# Side-chain changes in a minibinder against a MarR family regulator

The target was a winged helix-turn-helix transcriptional regulator of the MarR family, from Erythrobacteraceae.

Target sequence, possibly a single domain of the protein: MSSNSSKSGLDDLSFLGRQAERLSDLIAEQTQALFAAAEVKIPVKSCSVMETLAACEPASASDLAAKLDRSHQIVMQKLPKLIELGFIERSADPADKRRFVLRVTPLGREQLTRLAQLTPQIAAAYRAIEAEIGPVHQQVMGMIAELESSGISERVARDKTPRN

Starting sequence of the 83-residue minibinder: SSSFFGFMSSYLKYLIRELAQEYREKLKEFDDDDDEELIQDLKDLYILEAMEIAMKFGDDDDDDEEFDSEEVFDYILEVLQSL

Predicted structure:
Amino acid sequence: MSSNSSKSGLDDLSFLGRQAERLSDLIAEQTQALFAAAEVKIPVKSCSVMETLAACEPASASDLAAKLDRSHQIVMQKLPKLIELGFIERSADPADKRRFVLRVTPLGREQLTRLAQLTPQIAAAYRAIEAEIGPVHQQVMGMIAELESSGISERVARDKTPRN
Amino acid sequence: SSSFFGFMSSYLKYLIRELAQEYREKLKEFDDDDDEELIQDLKDLYILEAMEIAMKFGDDDDDDEEFDSEEVFDYILEVLQSL
Repeated sequence: MSSNSSKSGLDDLSFLGRQAERLSDLIAEQTQALFAAAEVKIPVKSCSVMETLAACEPASASDLAAKLDRSHQIVMQKLPKLIELGFIERSADPADKRRFVLRVTPLGREQLTRLAQLTPQIAAAYRAIEAEIGPVHQQVMGMIAELESSGISERVARDKTPRN
Repeated sequence: SSSFFGFMSSYLKYLIRELAQEYREKLKEFDDDDDEELIQDLKDLYILEAMEIAMKFGDDDDDDEEFDSEEVFDYILEVLQSL
């Protein structure tokens, strides 16, 4: 039996984006129970929206999308639940009443404080994994930085000629 | 799978259509030279209001079906563009 035989081509490095999506879903599913036990009601996949808004409020949906490096549609999809939960509010922009801005509410700040108390426990779990398989967090951040600096298309074109 | 839109009530559709008409009327206050970002912000306001209403309709059942924000978002865009 060939030791080089792999599963389908989906495990190949060229499908890294699929594995990143799988990892994100696993993390969200597995941390939900921790959130419930700690009475953190911020949806697991919306924590970055809440933290980012708290750091840059007041902000438009477009501002949030840019700071999160996420599509405008994805950010817009997350806002209604956060508003319903009472963690974010919208109001008219004082500089232009035709626009609105988003802010974190006092209840949202209380929720962020609860989240901050849970964060060290989550970090400890990830450190235990990293002790076994290597510095995953650092490598993910490094990959993001490389792709922001020089995208995949540019890198593919560069690699076609050695010592380009 | 059963989708939220397969069961959307006539009243929900009426409310979404009413919000879209308000957006269209408000848009007439803008001229050709207005910033496209301002126009997008107005559109976002009406989209967000419509999504909030639709989410409340989806939450009434407590039957484990999740609010499908992507389907609702696409429907709201379709209504707004059809005006």

The site on the target combined a nonpolar patch, formed by helical Met76, Leu79, Pro80 and Ile83 and the strand residue Phe100, with polar and charged neighbours such as His72, Glu84, Arg90, Arg98 and Arg99. All structures and binding outcomes here came from a computer model's predictions, and none was measured. Each variant was compared with its parent sequence, the best design up to that point.

## Variant 1: F30W, L48F, D59G, F73Y

Leu48, in binder helix 2, lay against target Leu79, Pro80, Ile83, Arg90 and Phe100. Binder Phe73 touched target Gln73 and Met76, Asp59 sat near target Glu84, and loop residue Phe30 had no stable partner. The variant ranked lower and could not be placed confidently on the target. Crowding at position 48 was one possible cause among the four changes.

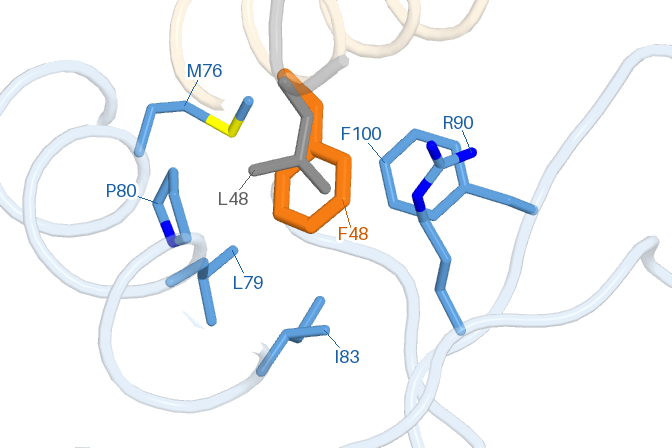
L48F, with the old side chain in gray, the new one in orange and target residues, including Leu79, Pro80 and Phe100, in blue. These views use one predicted model apiece and draw its polar contacts as dashes; only those that persist from model to model count as bonds in the text.

## Variant 2: F30Q, Q40H, L48F, M51L

Binder Phe30 and Leu48 changed alongside Gln40, which grazed target His72, and Met51, which rested on target Pro80. Predicted binding was much weaker, and no reliable complex emerged. The recurrence of L48F suggested that a rigid ring fitted the patch less well than leucine, though it was not tested alone.

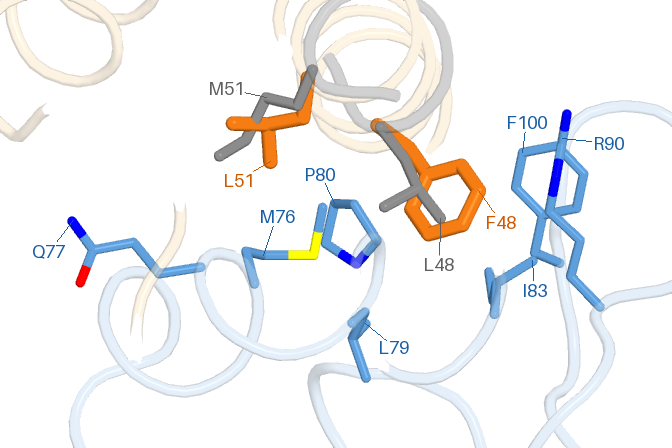
L48F and M51L beside target Met76, Pro80 and Phe100.

## Variant 3: D44L, L45Y

In binder helix 2, Asp44 hydrogen-bonded to target His72 and touched Met76 and Phe100; its neighbour Leu45 also met Phe100. This pair came out behind in the prediction, with an uncertain binding position. Leucine could not supply that hydrogen bond, and tyrosine may have been too bulky.

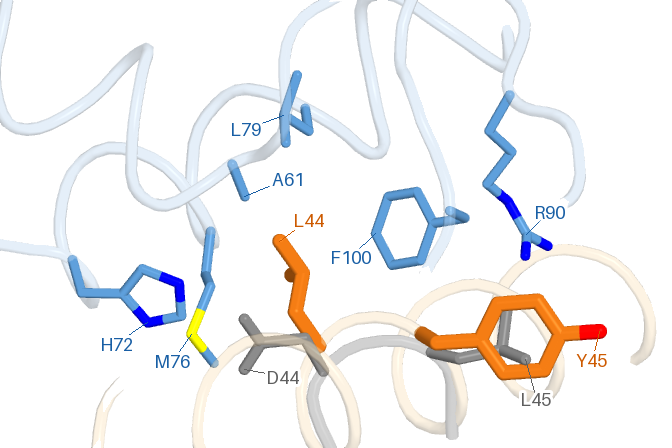
D44L and L45Y near target His72, Met76 and Phe100.

## Variant 4: L38D, L45W, L48Y, S69N

Binder Leu38 leaned on target Arg98 and Arg99, and Ser69, in helix 3, on target Gln77. Both changed together with Leu45 and Leu48, the leucines against target Phe100. The variant ranked far lower. There was no trustworthy complex to inspect, but two large aromatic groups plausibly overfilled the centre of the interface.

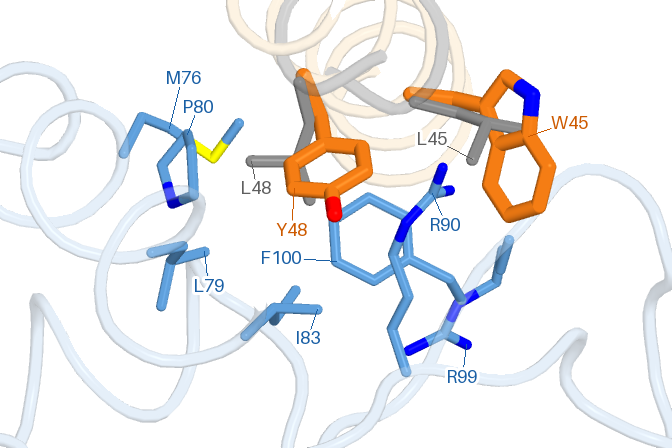
L48Y and L45W with target Leu79, Arg90 and Phe100.

## Variant 5: D34F, E52Q

Glu52, in binder helix 2, formed a salt bridge with target Arg90 and touched Pro80 and Ile83, while binder loop residue Asp34 had no lasting contact. Predicted binding was about the same. Gln52 kept Pro80 and hydrogen-bonded to Arg90, binder Glu49 also met Arg90, and Phe34 found no steady partner. The charge at position 52 therefore seemed dispensable.

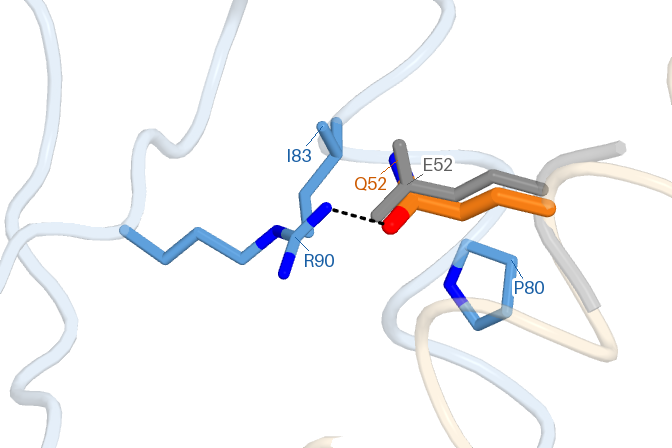
E52Q beside target Pro80, Ile83 and Arg90.

## Variant 6: M51L, E52F

Binder Met51 and Glu52 both touched target Pro80 before these changes. The variant came out level with the parent sequence, which was retained. Leu51 reached target Met76 and Pro80, and Phe52 covered Pro80 and Ile83. Nonpolar contact may have offset the lost salt bridge, as may the separation of binder Asp59 from target Glu84.

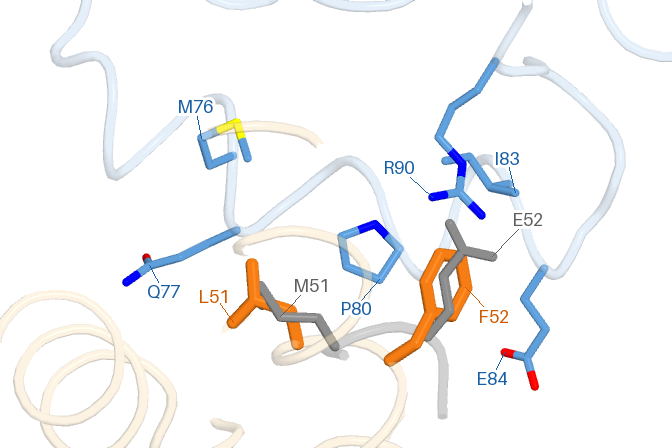
E52F and M51L near target Met76, Pro80 and Ile83.

## Variant 7: D44G, F73L

These changes removed binder Asp44's link to target His72 and Phe73's ring from beside target Gln73 and Met76. The result fell far behind in the prediction and had no dependable placement. Both old residues had touched Met76, so lost packing may have contributed, along with glycine's tendency to loosen a helix.

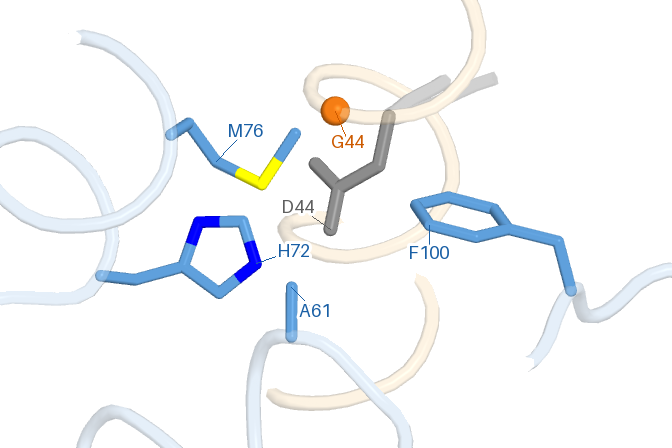
D44G with target His72, Met76 and Phe100.

## Variant 8: D41Y, L48Y, E49I, E52D

Along binder helix 2, Asp41 and Glu52 paired with target Arg99 and Arg90 respectively, Glu49 brushed Arg90, and Leu48 occupied the nonpolar patch. Predicted binding was far weaker, and the arrangement of the chains was uncertain. Another ring at position 48 could have been responsible, as could removing two acids near the target's arginines.

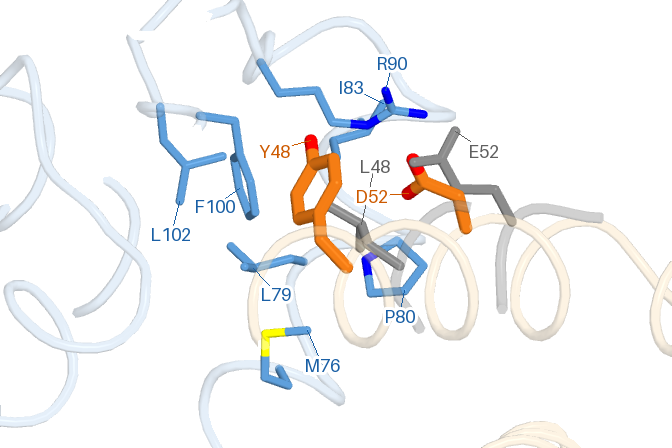
L48Y and E52D, overlaid on the parent's pose, near target Pro80, Arg90 and Phe100.

## Variant 9: D44K, M55Y

Binder Asp44, the partner of target His72, reversed its charge, and Met55, which lay across target Pro80, Lys81 and Glu84, became aromatic. This design ranked much lower, without a credible docked structure. Every replacement of Asp44 had accompanied a loss, suggesting that a short hydrogen-bond acceptor suited this spot, although other changes were always present.

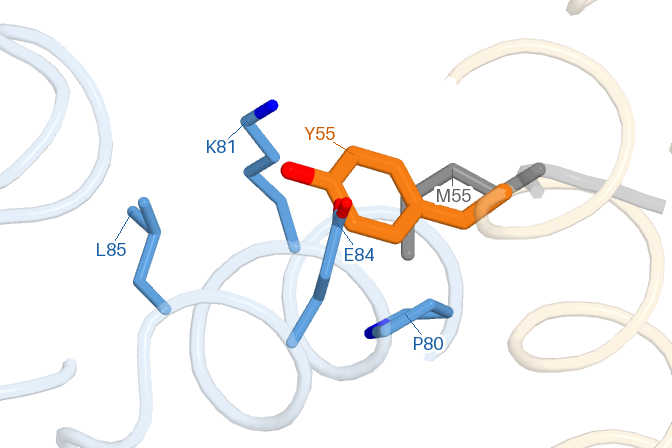
M55Y, overlaid on the parent's pose, beside target Pro80, Lys81 and Glu84.

## Variant 10: E52T, D74N

Two binder acids became neutral: Glu52, paired with target Arg90, and Asp74 in helix 3, which skimmed target Gln73. The variant came out ahead in the prediction and became the parent sequence. Thr52 only grazed target Pro80, Asn74 remained marginal, and binder Met51 lost its contact with Pro80. The contacts did not explain the gain.

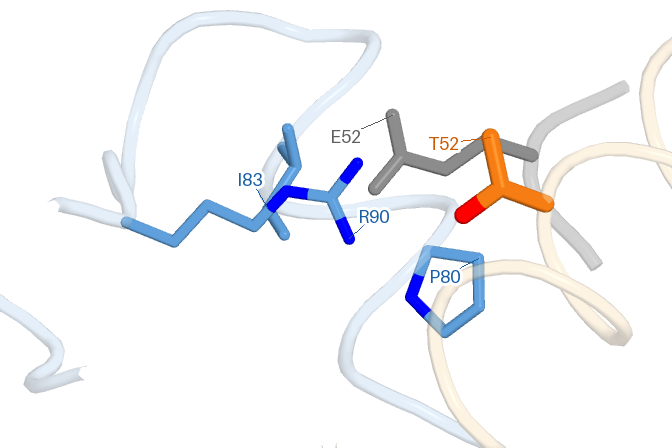
E52T with target Pro80, Ile83 and Arg90.

## Variant 11: M51S, F73L

Binder Met51 now rested on target Gln77, and Phe73 still met target Gln73 and Met76. With both made smaller, predicted binding was weaker. Ser51 touched target Pro80, Leu73 kept only target Gln73, and binder Ser69 left target Gln77. Reduced packing from helix 3 was a plausible contributor.

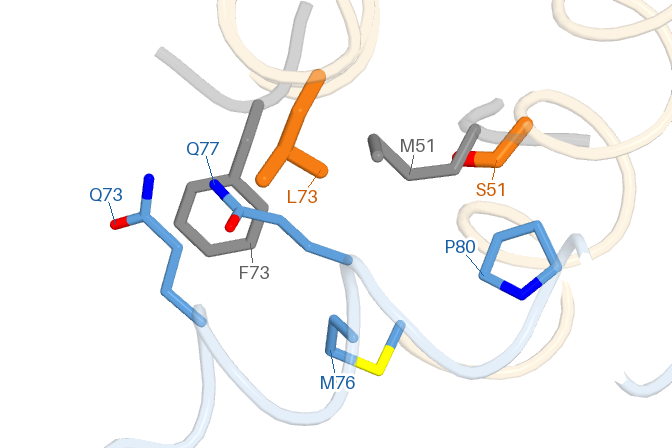
F73L and M51S near target Gln73, Met76, Gln77 and Pro80.

## Variant 12: Q40G, F73V

Binder Gln40 lightly touched target Ser62 and His72, whereas Phe73 sat against target Gln73 and Met76. The variant ranked lower. Gly40 had no stable contact, Val73 scarcely reached the target, and Ser69 again lost target Gln77. Valine was probably too short to replace the ring, though glycine may also have destabilized helix 2.

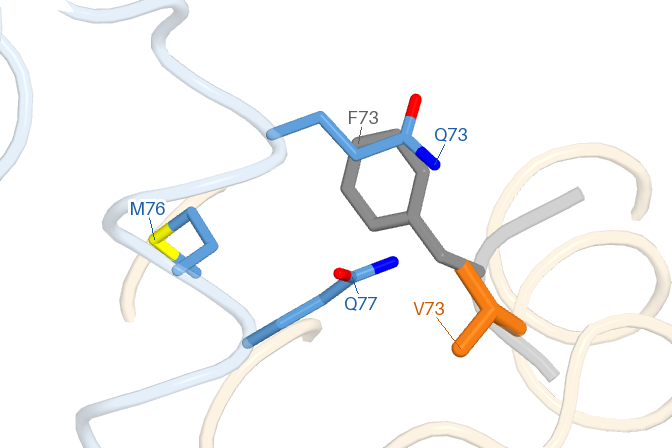
F73V beside target Gln73, Met76 and Gln77.

## Variant 13: D41N, L77Q

Binder Asp41 formed a salt bridge with target Arg99, while Leu77, in binder helix 3, had no consistent target contact. Predicted binding was stronger, and both changes were carried forward. Asn41 lay against target Arg99 and Phe100 and hydrogen-bonded to the Phe100 backbone; binder Gln77 stayed unengaged. An amide can donate hydrogen bonds as well as accept them, making D41N the likelier, but unproven, cause.

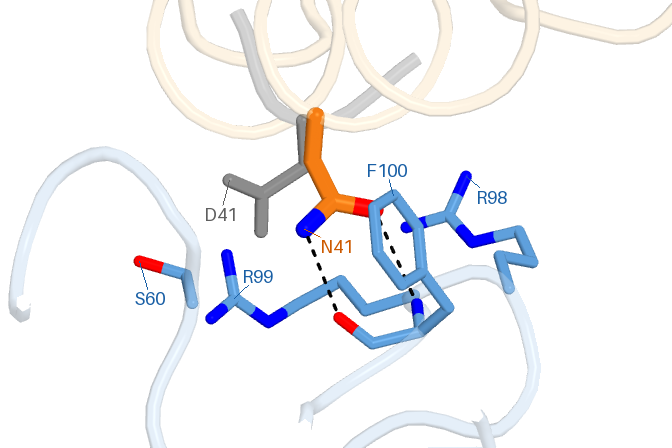
D41N with target Ser60, Arg99 and Phe100.

## Variant 14: M51N, M55L

Two binder methionines changed: Met51, on target Gln77, and Met55, on target Pro80, Lys81 and Glu84. The pair came out behind in the prediction. Leu55 kept the same partners, Asn51 moved to Pro80, and target Gln77 exchanged binder Ser69 for Phe73. Suspicion fell mainly on the short polar side chain at position 51.

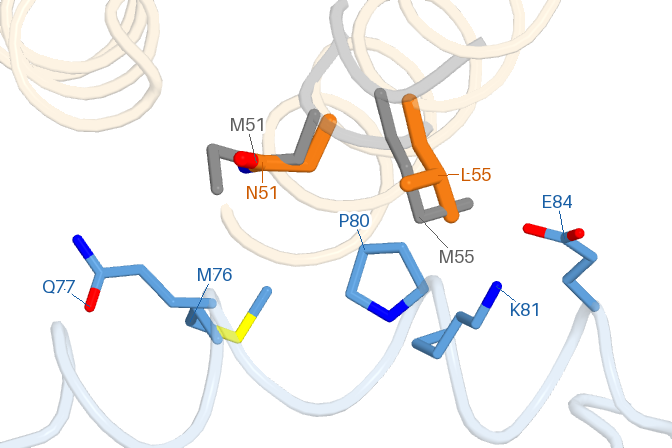
M55L and M51N near target Gln77, Pro80, Lys81 and Glu84.

## Variant 15: L38D, I47F

In binder helix 2, Leu38 touched target Arg98 and Arg99, and Ile47 touched target Met76. The ranking hardly moved, and neither change was kept. Asp38 gained a salt bridge to target Arg99 but approached the like-charged Asp96. Phe47 reached target Met76 and Pro80, while binder Phe73 lost Met76. These and other gains and losses may have cancelled.

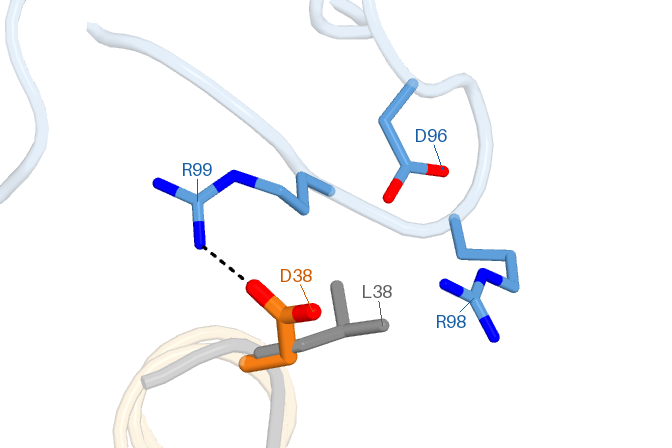
L38D among target Asp96, Arg98 and Arg99.

## Variant 16: L45A, E49D, T52M, M55L

Binder Leu45 touched target Phe100, and Glu49 by now formed a salt bridge with target Arg90. Binder Thr52 hardly reached target Pro80, against which Met55 lay. The variant ranked higher and became the parent sequence. Ala45, Asp49 and Leu55 preserved their predecessors' contacts, while Met52 spanned target Pro80, Ile83 and Glu84. Binder Leu48 gained target Met76 and Phe100, and Met51 regained Pro80. The smaller side chains may have let the helix settle while methionine filled a gap, but no single change could be credited.

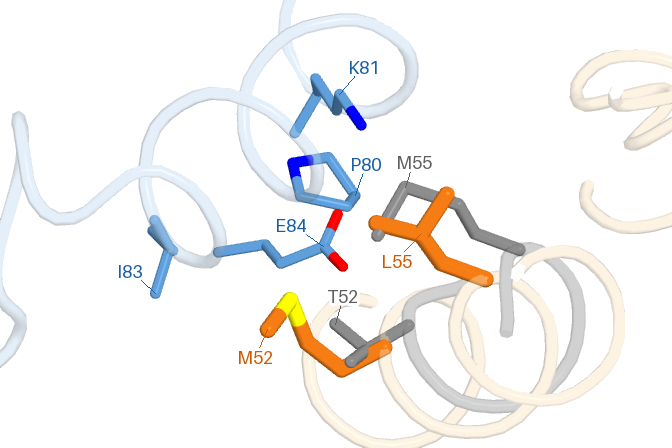
M55L and T52M beside target Pro80, Lys81, Ile83 and Glu84.

## Variant 17: S9P, M51N

Binder Ser9 lay in a loop without a regular target partner, and Met51 touched target Gln77 and Pro80. Predicted binding was weaker. Pro9 stayed unengaged, and Asn51 retained only Pro80. Despite new contacts elsewhere, binder Asp44 and Leu48 both lost target Phe100. Polarity at position 51 again seemed unfavorable, although proline could have affected the fold.

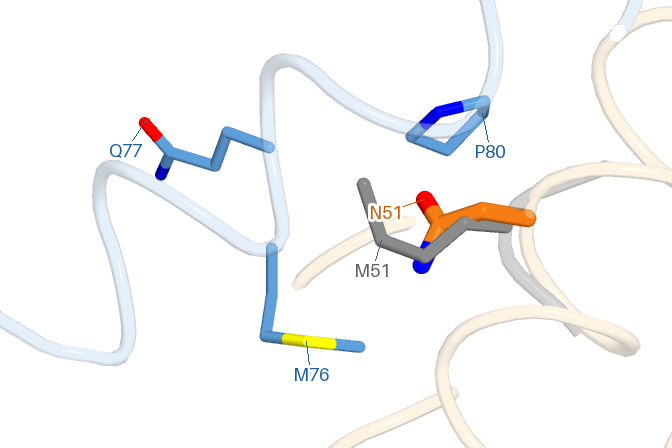
M51N with target Met76, Gln77 and Pro80.

## The final design

Variant 16 was the best overall and ranked far above the start, with a confidently predicted interface. It carried D41N, L45A, E49D, E52M (by way of threonine), M55L, D74N and L77Q.

Final sequence: SSSFFGFMSSYLKYLIRELAQEYREKLKEFDDDDDEELIQNLKDAYILDAMMIALKFGDDDDDDEEFDSEEVFNYIQEVLQSL

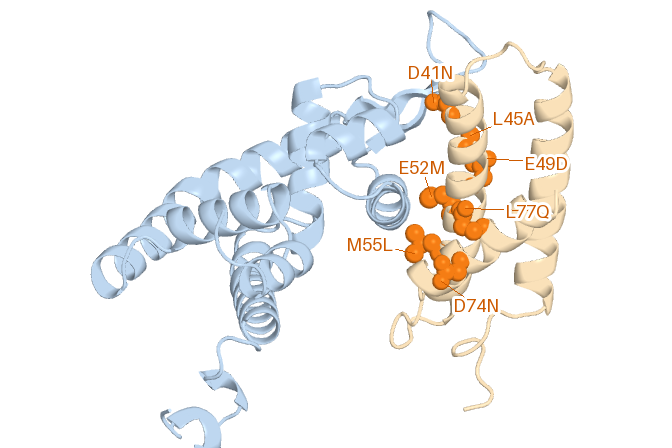
The whole final complex, with the target pale blue, the binder pale orange and side chains that differ from the start as orange spheres.

## What the predictions favored

The predictions favored a helix presenting aliphatic side chains to the target surface around Met76, Pro80 and Phe100. Binder Leu48 was central, supported by Ile47, Met51, Met52 and Leu55, while alanine sufficed at position 45. From helix 3, Phe73 added a ring against target Gln73 and Met76.

Specific polar pairings surrounded this core: binder Asn41 with the target's Phe100 backbone, Asp44 with target His72, and Asp49 with target Arg90. Binder Phe30, Asp34 and Leu38 met target Arg98. The original salt bridges from positions 41 and 52 could be given up.

The predictions argued against aromatic residues at binder positions 45 and 48, replacement of Asp44, short polar residues at 51, and smaller side chains at 73. Because changes always came in groups, each of these preferences remained an inference from recurring patterns.